A phenylalanine set between two prolines, on a loop of the phosphate import ATP-binding protein PstB 3, was the most distinctive residue of the target site. The design placed against it was a 68-residue minibinder of two helices. All structures and binding outcomes described here were computed, and none was tested by experiment.

Target sequence: MGKIVVEDLDLFYGNFQALKKINVAFKEHEITALIGPSGCGKSTLLKTLNRMNDLVEGCHIKGTIRLDGEDIYGNMDINLLRKRVGMVFQKPNPFPMSIYDNVAFGARTHGIRSKAALDEIVERSLKGAAIWDEVKDRLKKSALGMSGGQQQRLCIARALAVEPEVLLMDEPTSALDPISTAKVEELAAELKKDYTIVIVTHNMQQALRISDRTAFFLLGEMVEFGETEKLFSMPQDKRTEDYITGRFG

Starting binder sequence: SLEKIEKRLDELEEKHFKKFQKKMEKVEKKFNKGGEELSDELEDKRFRIFEKLLDKFWKNVFEELKKQ

In the starting model, binder helix 1 ran from target Y13, F16 and the glycine-rich loop around G39, past T44 and K47, to that phenylalanine, F95. Helix 2 returned across target D101, F105, R108 and T109 and ended beside the target loop spanning M52 to E57. Each step introduced one or two mutations into the best design so far and was judged against it.

## Step 1: K66→R

For the K66→R variant, the predicted strength of binding stayed about the same. Near the end of helix 2, the lysine had rested against target E57 and formed a salt bridge with it. Arginine did both as well, consistent with either long, positive side chain serving equally. The mutation was not kept.

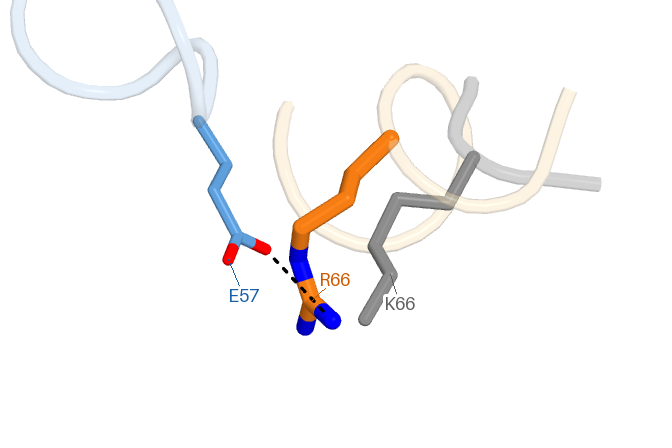
Binder K66→R beside target E57, with the old side chain in gray, the new one in orange and the target residue in blue. Throughout, dashed lines are the polar contacts of just the one model drawn; the text goes by what most predictions agree on, which may be fewer bonds.

## Step 2: E25→M and G34→S

With E25→M and G34→S, the binder was predicted to hold the target about as tightly as before. Methionine at position 25 of helix 1 lay against target P96, as glutamate had. Position 34, in the loop between the binder's helices, made no lasting target contact with either residue. Binder F62 gained a contact with target E57, without evident benefit, and neither mutation was retained.

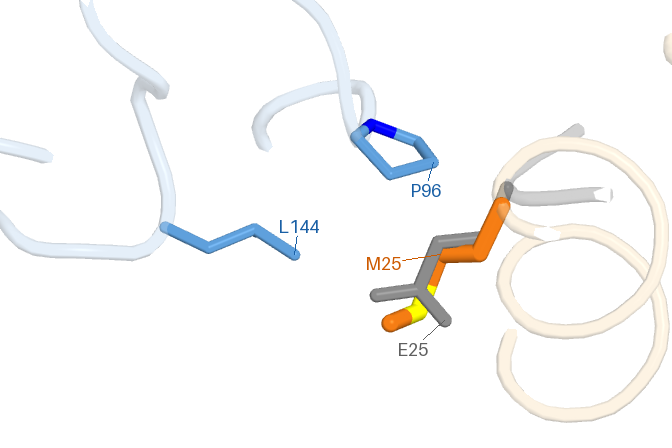
Binder E25→M with target P96 and L144.

## Step 3: E43→Q and F47→H

The computed outcome of E43→Q and F47→H for engagement of the target was an improvement. Both lay in helix 2. Binder E43 had only grazed target R108, whereas glutamine settled against it. Binder F47 had touched target M97, F105 and R108; histidine gave up M97, kept the others and reached T109, forming hydrogen bonds to its side chain and backbone.

A ring that can also hydrogen bond plausibly suited this partly polar patch, although neither mutation was tried alone. The gain came even though binder D44 lost its salt bridge to target R108 and binder R46 now lay near that like charge. Both mutations were carried forward.

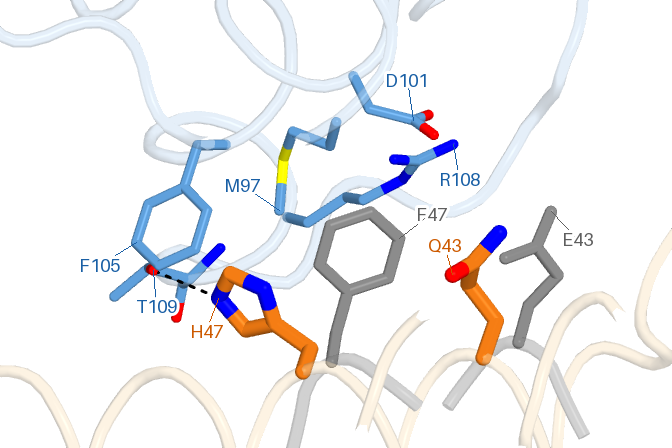
Binder F47→H and E43→Q with target M97, D101, F105, R108 and T109.

## Step 4: E14→D

For E14→D, the predicted effect on binding was essentially null. The glutamate in helix 1 had formed a salt bridge with target K91, and aspartate preserved it despite being one methylene group shorter. The pairing apparently tolerated either reach, and the binder kept E14.

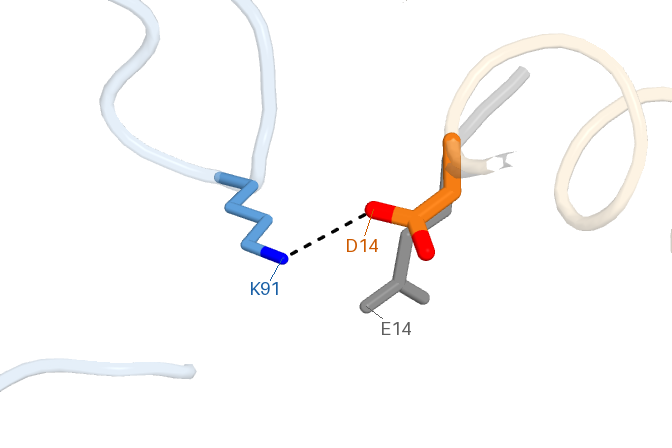
Binder E14→D next to target K91.

## Step 5: D44→E

In the D44→E variant, modelled binding persisted at about the same strength. This exchange lengthened an acidic side chain in helix 2, and the salt bridge to target R113 survived, perhaps because the flexible arginine could accommodate either length. The mutation was set aside.

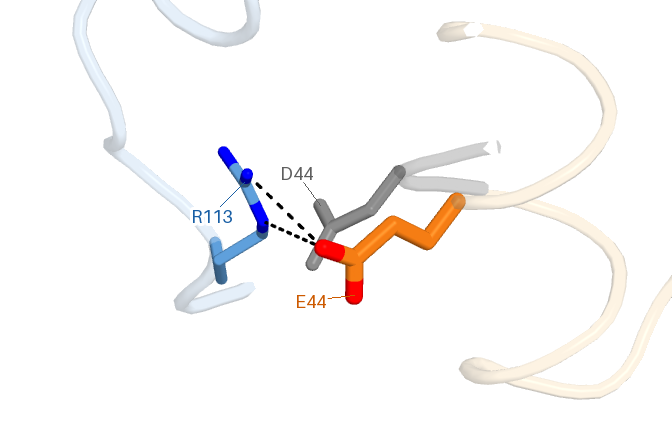
Binder D44→E next to target R113.

## Step 6: R46→E

With R46→E, the binder was expected to hold the target more loosely. The arginine in helix 2 had formed a salt bridge with target D101 while lying close to the positive target R108. Glutamate made no stable contact with either. The reversal probably cost a useful charge pair, for which a new contact between binder D44 and target R113 did not compensate. Arginine was retained.

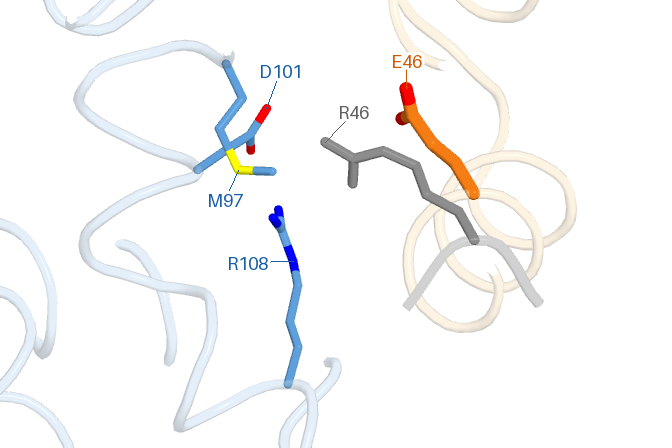
Binder R46→E with target M97, D101 and R108.

## Step 7: E13→V

The predicted outcome of E13→V for target engagement was no real change. Valine removed the salt bridge from this helix 1 position to target K47 and found no steady partner of its own. Elsewhere, binder F17 met target F95 and binder Q21 hydrogen bonded to the backbone of target P94, while binder W58 left target F89. Either the salt bridge mattered little or these shifts offset its loss. The mutation was not adopted.

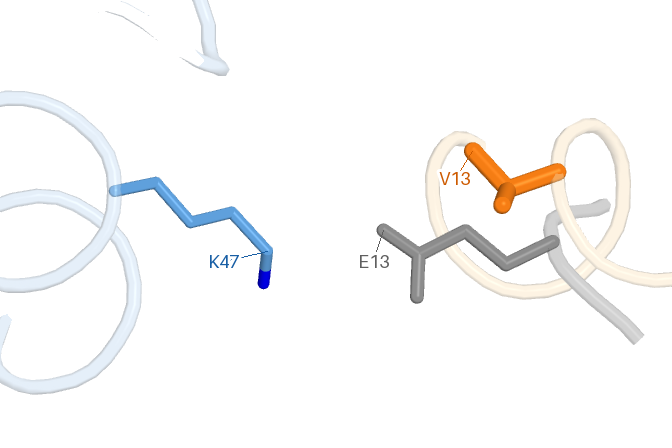
Binder E13→V beside target K47.

## Step 8: E13→R

For E13→R, the computed effect on binding was neutral. Arginine replaced the salt bridge to target K47 with a nearby like charge, but also reached target F89. Binder F17 and D44 gained contacts with target F95 and R113, respectively, and binder L9 lost touch with target K47. The added packing may have balanced the poorer electrostatics. The binder again kept E13.

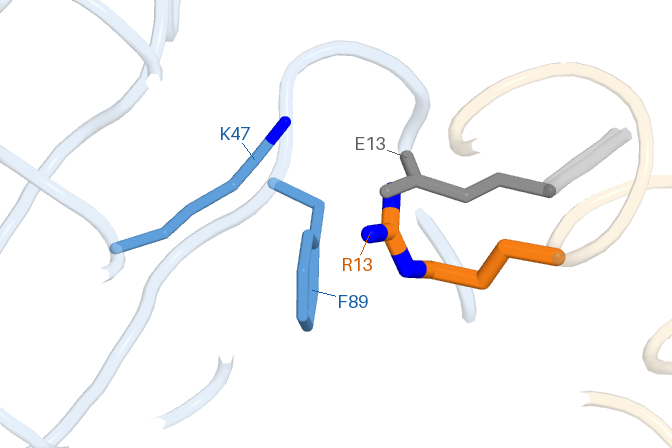
Binder E13→R with target K47 and F89.

## Step 9: M24→H and F50→W

For the variant carrying M24→H and F50→W, the predicted strength of binding fell sharply. Binder M24 in helix 1 had lain against target F95 and P96, and binder F50 in helix 2 against target M97 and F105. After the mutations, the binder could not be placed reliably, so no new contacts could be read. A polar histidine or a bulkier tryptophan might each have disturbed this hydrophobic patch, but their effects were not separated. Both were discarded.

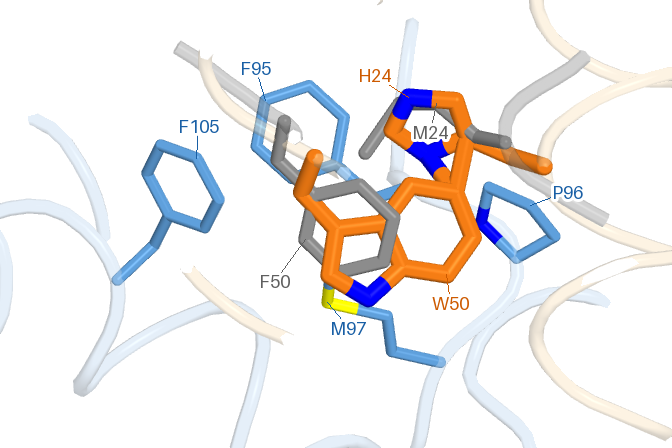
Binder F50→W and M24→H with target F95, P96, M97 and F105.

## Step 10: W58→Y

With W58→Y, the binder was predicted to bind much like the best design so far. The tryptophan in helix 2 had touched target M52, L55 and F89, of which the smaller tyrosine kept only L55. Binder L9 also parted from target K47. The full spread of the tryptophan ring therefore seemed dispensable, but tyrosine offered no advantage and was not kept.

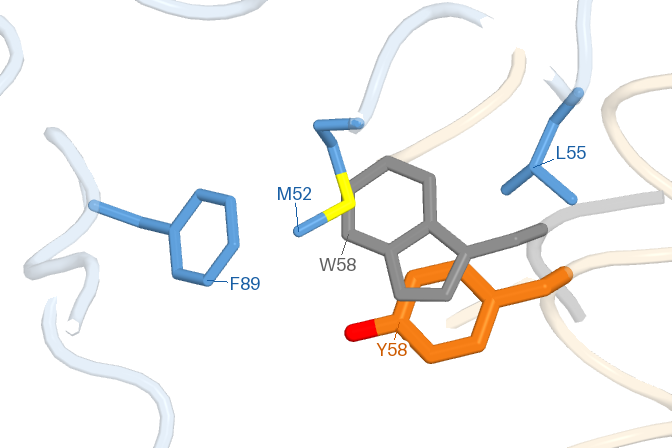
Binder W58→Y with target M52, L55 and F89.

## Step 11: S1→D

The modelled outcome of S1→D for engagement of the target was little or no change. Serine at the binder's N terminus only brushed target F16, and aspartate did the same. A small polar residue appeared to contribute little here, whether charged or not, and serine remained.

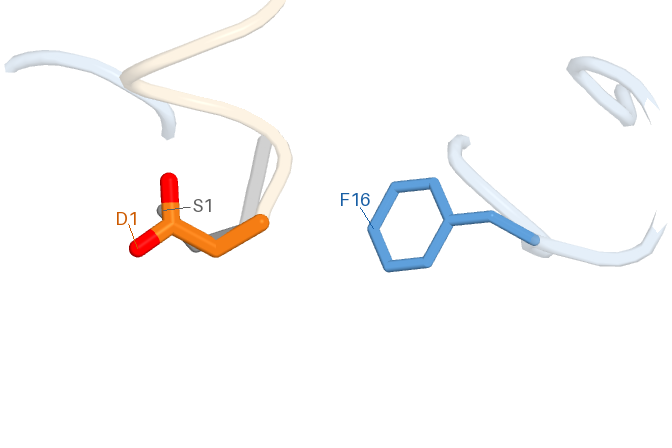
Binder S1→D near target F16.

## Step 12: E13→D

For E13→D, the predicted effect on binding was unfavorable. The shorter acid scarcely reached target K47 and lost the salt bridge. Binder L9 also lost its contact with that lysine, while binder D44 gained one with target R113. These contacts did not explain the result, since arginine at position 13 had brought the same losses without a penalty, and valine had also done without the bridge. The mutation was dropped.

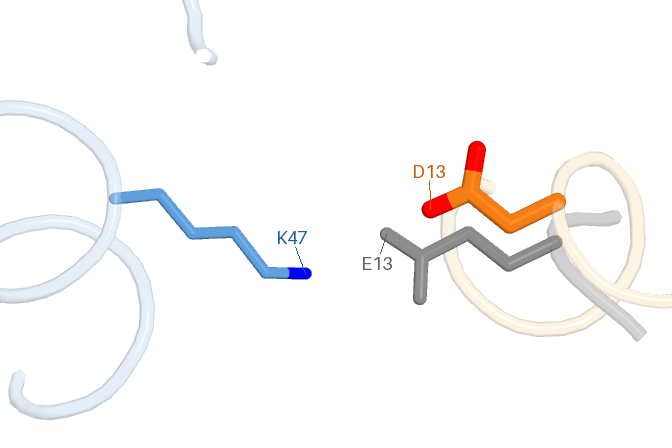
Binder E13→D beside target K47.

## Step 13: E6→S

In the E6→S variant, the computed strength of binding declined. The glutamate, early in helix 1, had hydrogen bonded to both the backbone and the side chain of target T44, just beyond the glycine-rich loop. With serine, the binder's position on the target became uncertain. Such loops and the helix start that follows them typically cradle nucleotide phosphates, so a carboxylate plausibly suited the site, whereas serine lacked both the charge and the reach. Glutamate was retained.

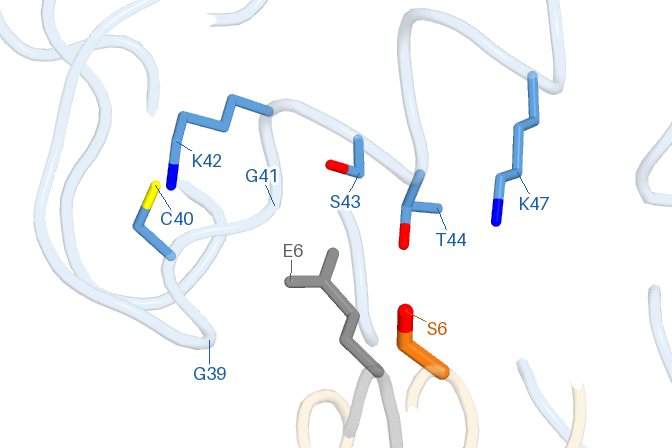
Binder E6→S with target G39 through T44 and K47.

## Step 14: K66→S

With K66→S, the binder was predicted to hold the target more tightly. In the best design so far, the lysine still touched target E57 but no longer formed a salt bridge with it. Serine kept the contact and added a hydrogen bond to the backbone of E57. A short hydroxyl side chain may have fitted this loop better than lysine or the arginine tried earlier. Elsewhere, binder D44 rested against target R113, and binder E13 lost its salt bridge to target K47. The mutation was carried forward.

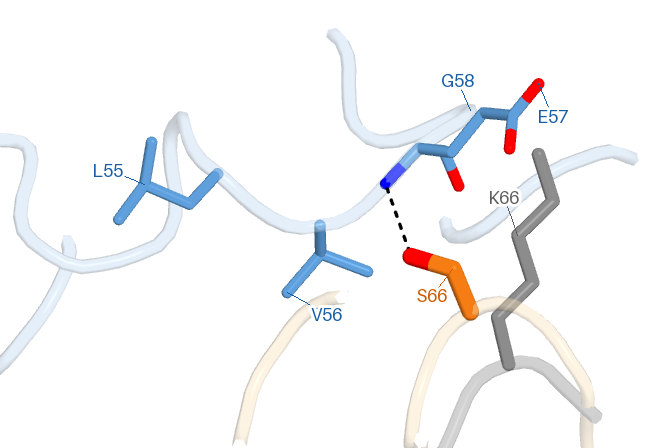
Binder K66→S with target L55, V56, E57 and G58.

## Step 15: E51→K

The expected outcome of E51→K for target engagement was no appreciable change. The glutamate in helix 2 had both touched target T109 and hydrogen bonded to it. Lysine kept the contact without the hydrogen bond, suggesting that neither that bond nor the negative charge was essential. The mutation was not taken up.

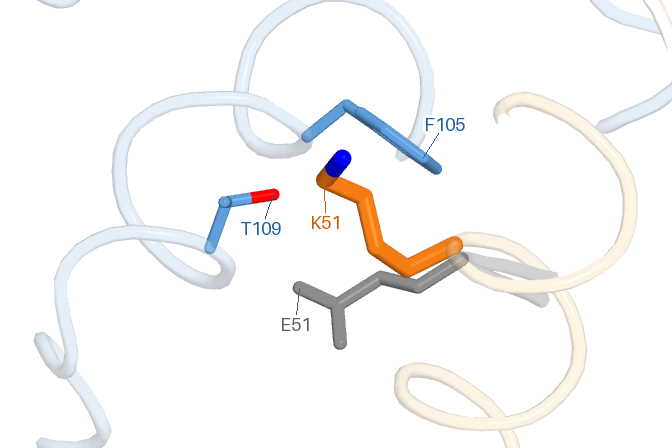
Binder E51→K with target F105 and T109.

## Step 16: S1→F

For S1→F, the modelled effect on binding was strongly unfavorable. Phenylalanine lay against target F16, which serine had only skimmed, but neighboring binder L2 lost its contact with target G41. Unlike the small aspartate tried earlier, the ring may have shifted the start of helix 1 on the glycine-rich loop, although the contacts did not account for so large a loss. Serine stayed in place.

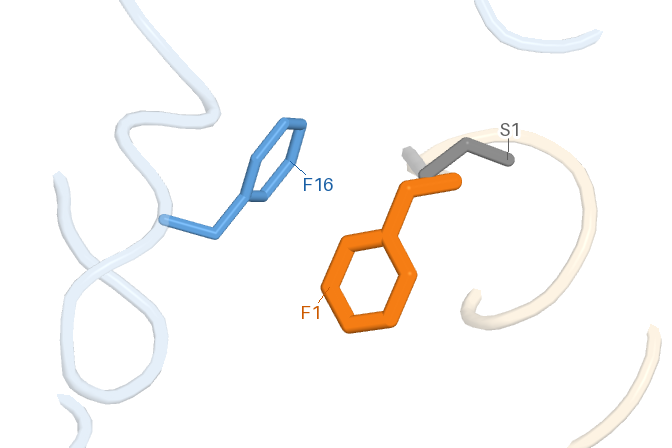
Binder S1→F near target F16.

## Step 17: M24→A

For the M24→A variant, the predicted strength of binding grew. Methionine had contacted target F95 and P96, whereas alanine touched only P96. Earlier in helix 1, binder E6 gained a contact with target G39 and binder E13 recovered its salt bridge to target K47. Binder D44 lost its close packing with target R113 but kept that salt bridge. A small, helix-favoring residue may have let helix 1 seat better along its length. The mutation was carried forward.

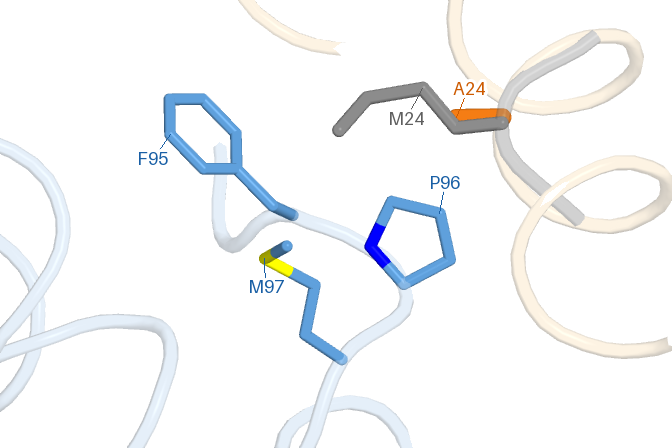
Binder M24→A with target F95, P96 and M97.

## Step 18: E51→K

With E51→K, now tried alongside A24, the binder was predicted to bind about as well as the best design so far. Glutamate here lay against target F105 and T109 and hydrogen bonded to the threonine. Lysine stayed against both residues and again lost only the hydrogen bond, supporting the inference that this bond contributed little. The binder kept E51.

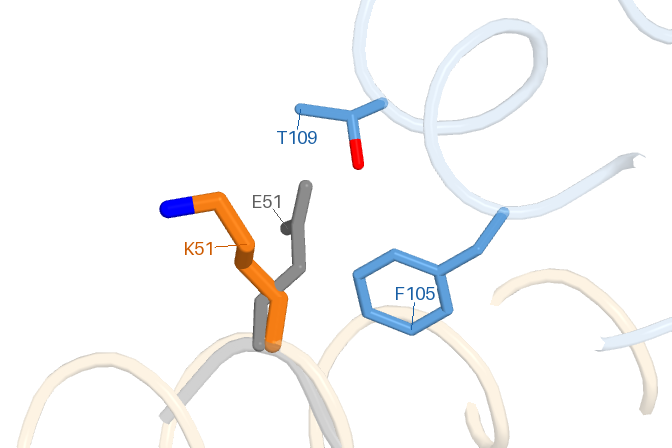
Binder E51→K beside target F105 and T109.

## The resulting design

The best design overall carried E43→Q, F47→H, K66→S and M24→A. Its predicted binding was far better than that of the starting design, and its interface was modelled with confidence.

Final binder sequence: SLEKIEKRLDELEEKHFKKFQKKAEKVEKKFNKGGEELSDELQDKRHRIFEKLLDKFWKNVFEELSKQ

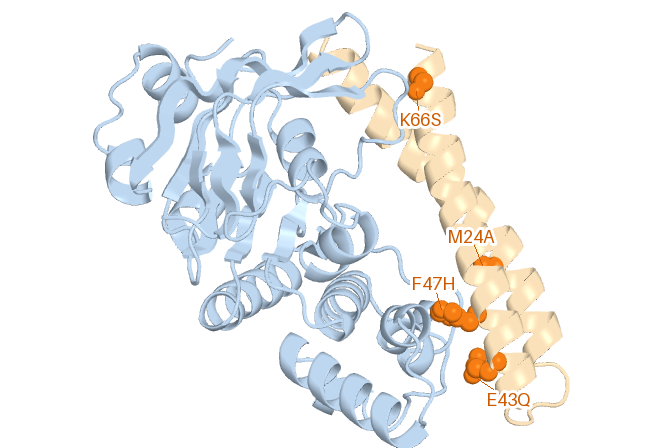
The whole final complex, with the target in pale blue, the binder in pale orange and the side chains that differ from the start as orange spheres.

## What the predictions favored

On helix 1, the predictions favored glutamate over serine at binder position 6, where it hydrogen bonded to target T44. Hydrophobic binder L2 and I5 lay nearby on target F16 and its surroundings, and binder F20 covered target F95, although these positions were never varied. At binder position 24, facing target P96, small alanine was preferred to methionine.

On helix 2, they favored a positive residue at binder position 46 opposite target D101, glutamine and histidine together at positions 43 and 47 against target R108 and T109, and serine at position 66 bonded to the backbone of target E57. Binder F50, L54, W58 and F62 supplied hydrophobic cover from target F105 to V56. The substitutions tried at binder positions 14, 25, 34, 44, 51 and 58 made little predicted difference.

The changes to avoid in the binder were a bulky aromatic at position 1, a short neutral residue at 6, aspartate at 13, an acid at 46, and histidine at 24 combined with tryptophan at 50. Overall, the predictions favored compact side chains and hydrogen bonds to the target backbone, arranged around a hydrophobic center, over added bulk.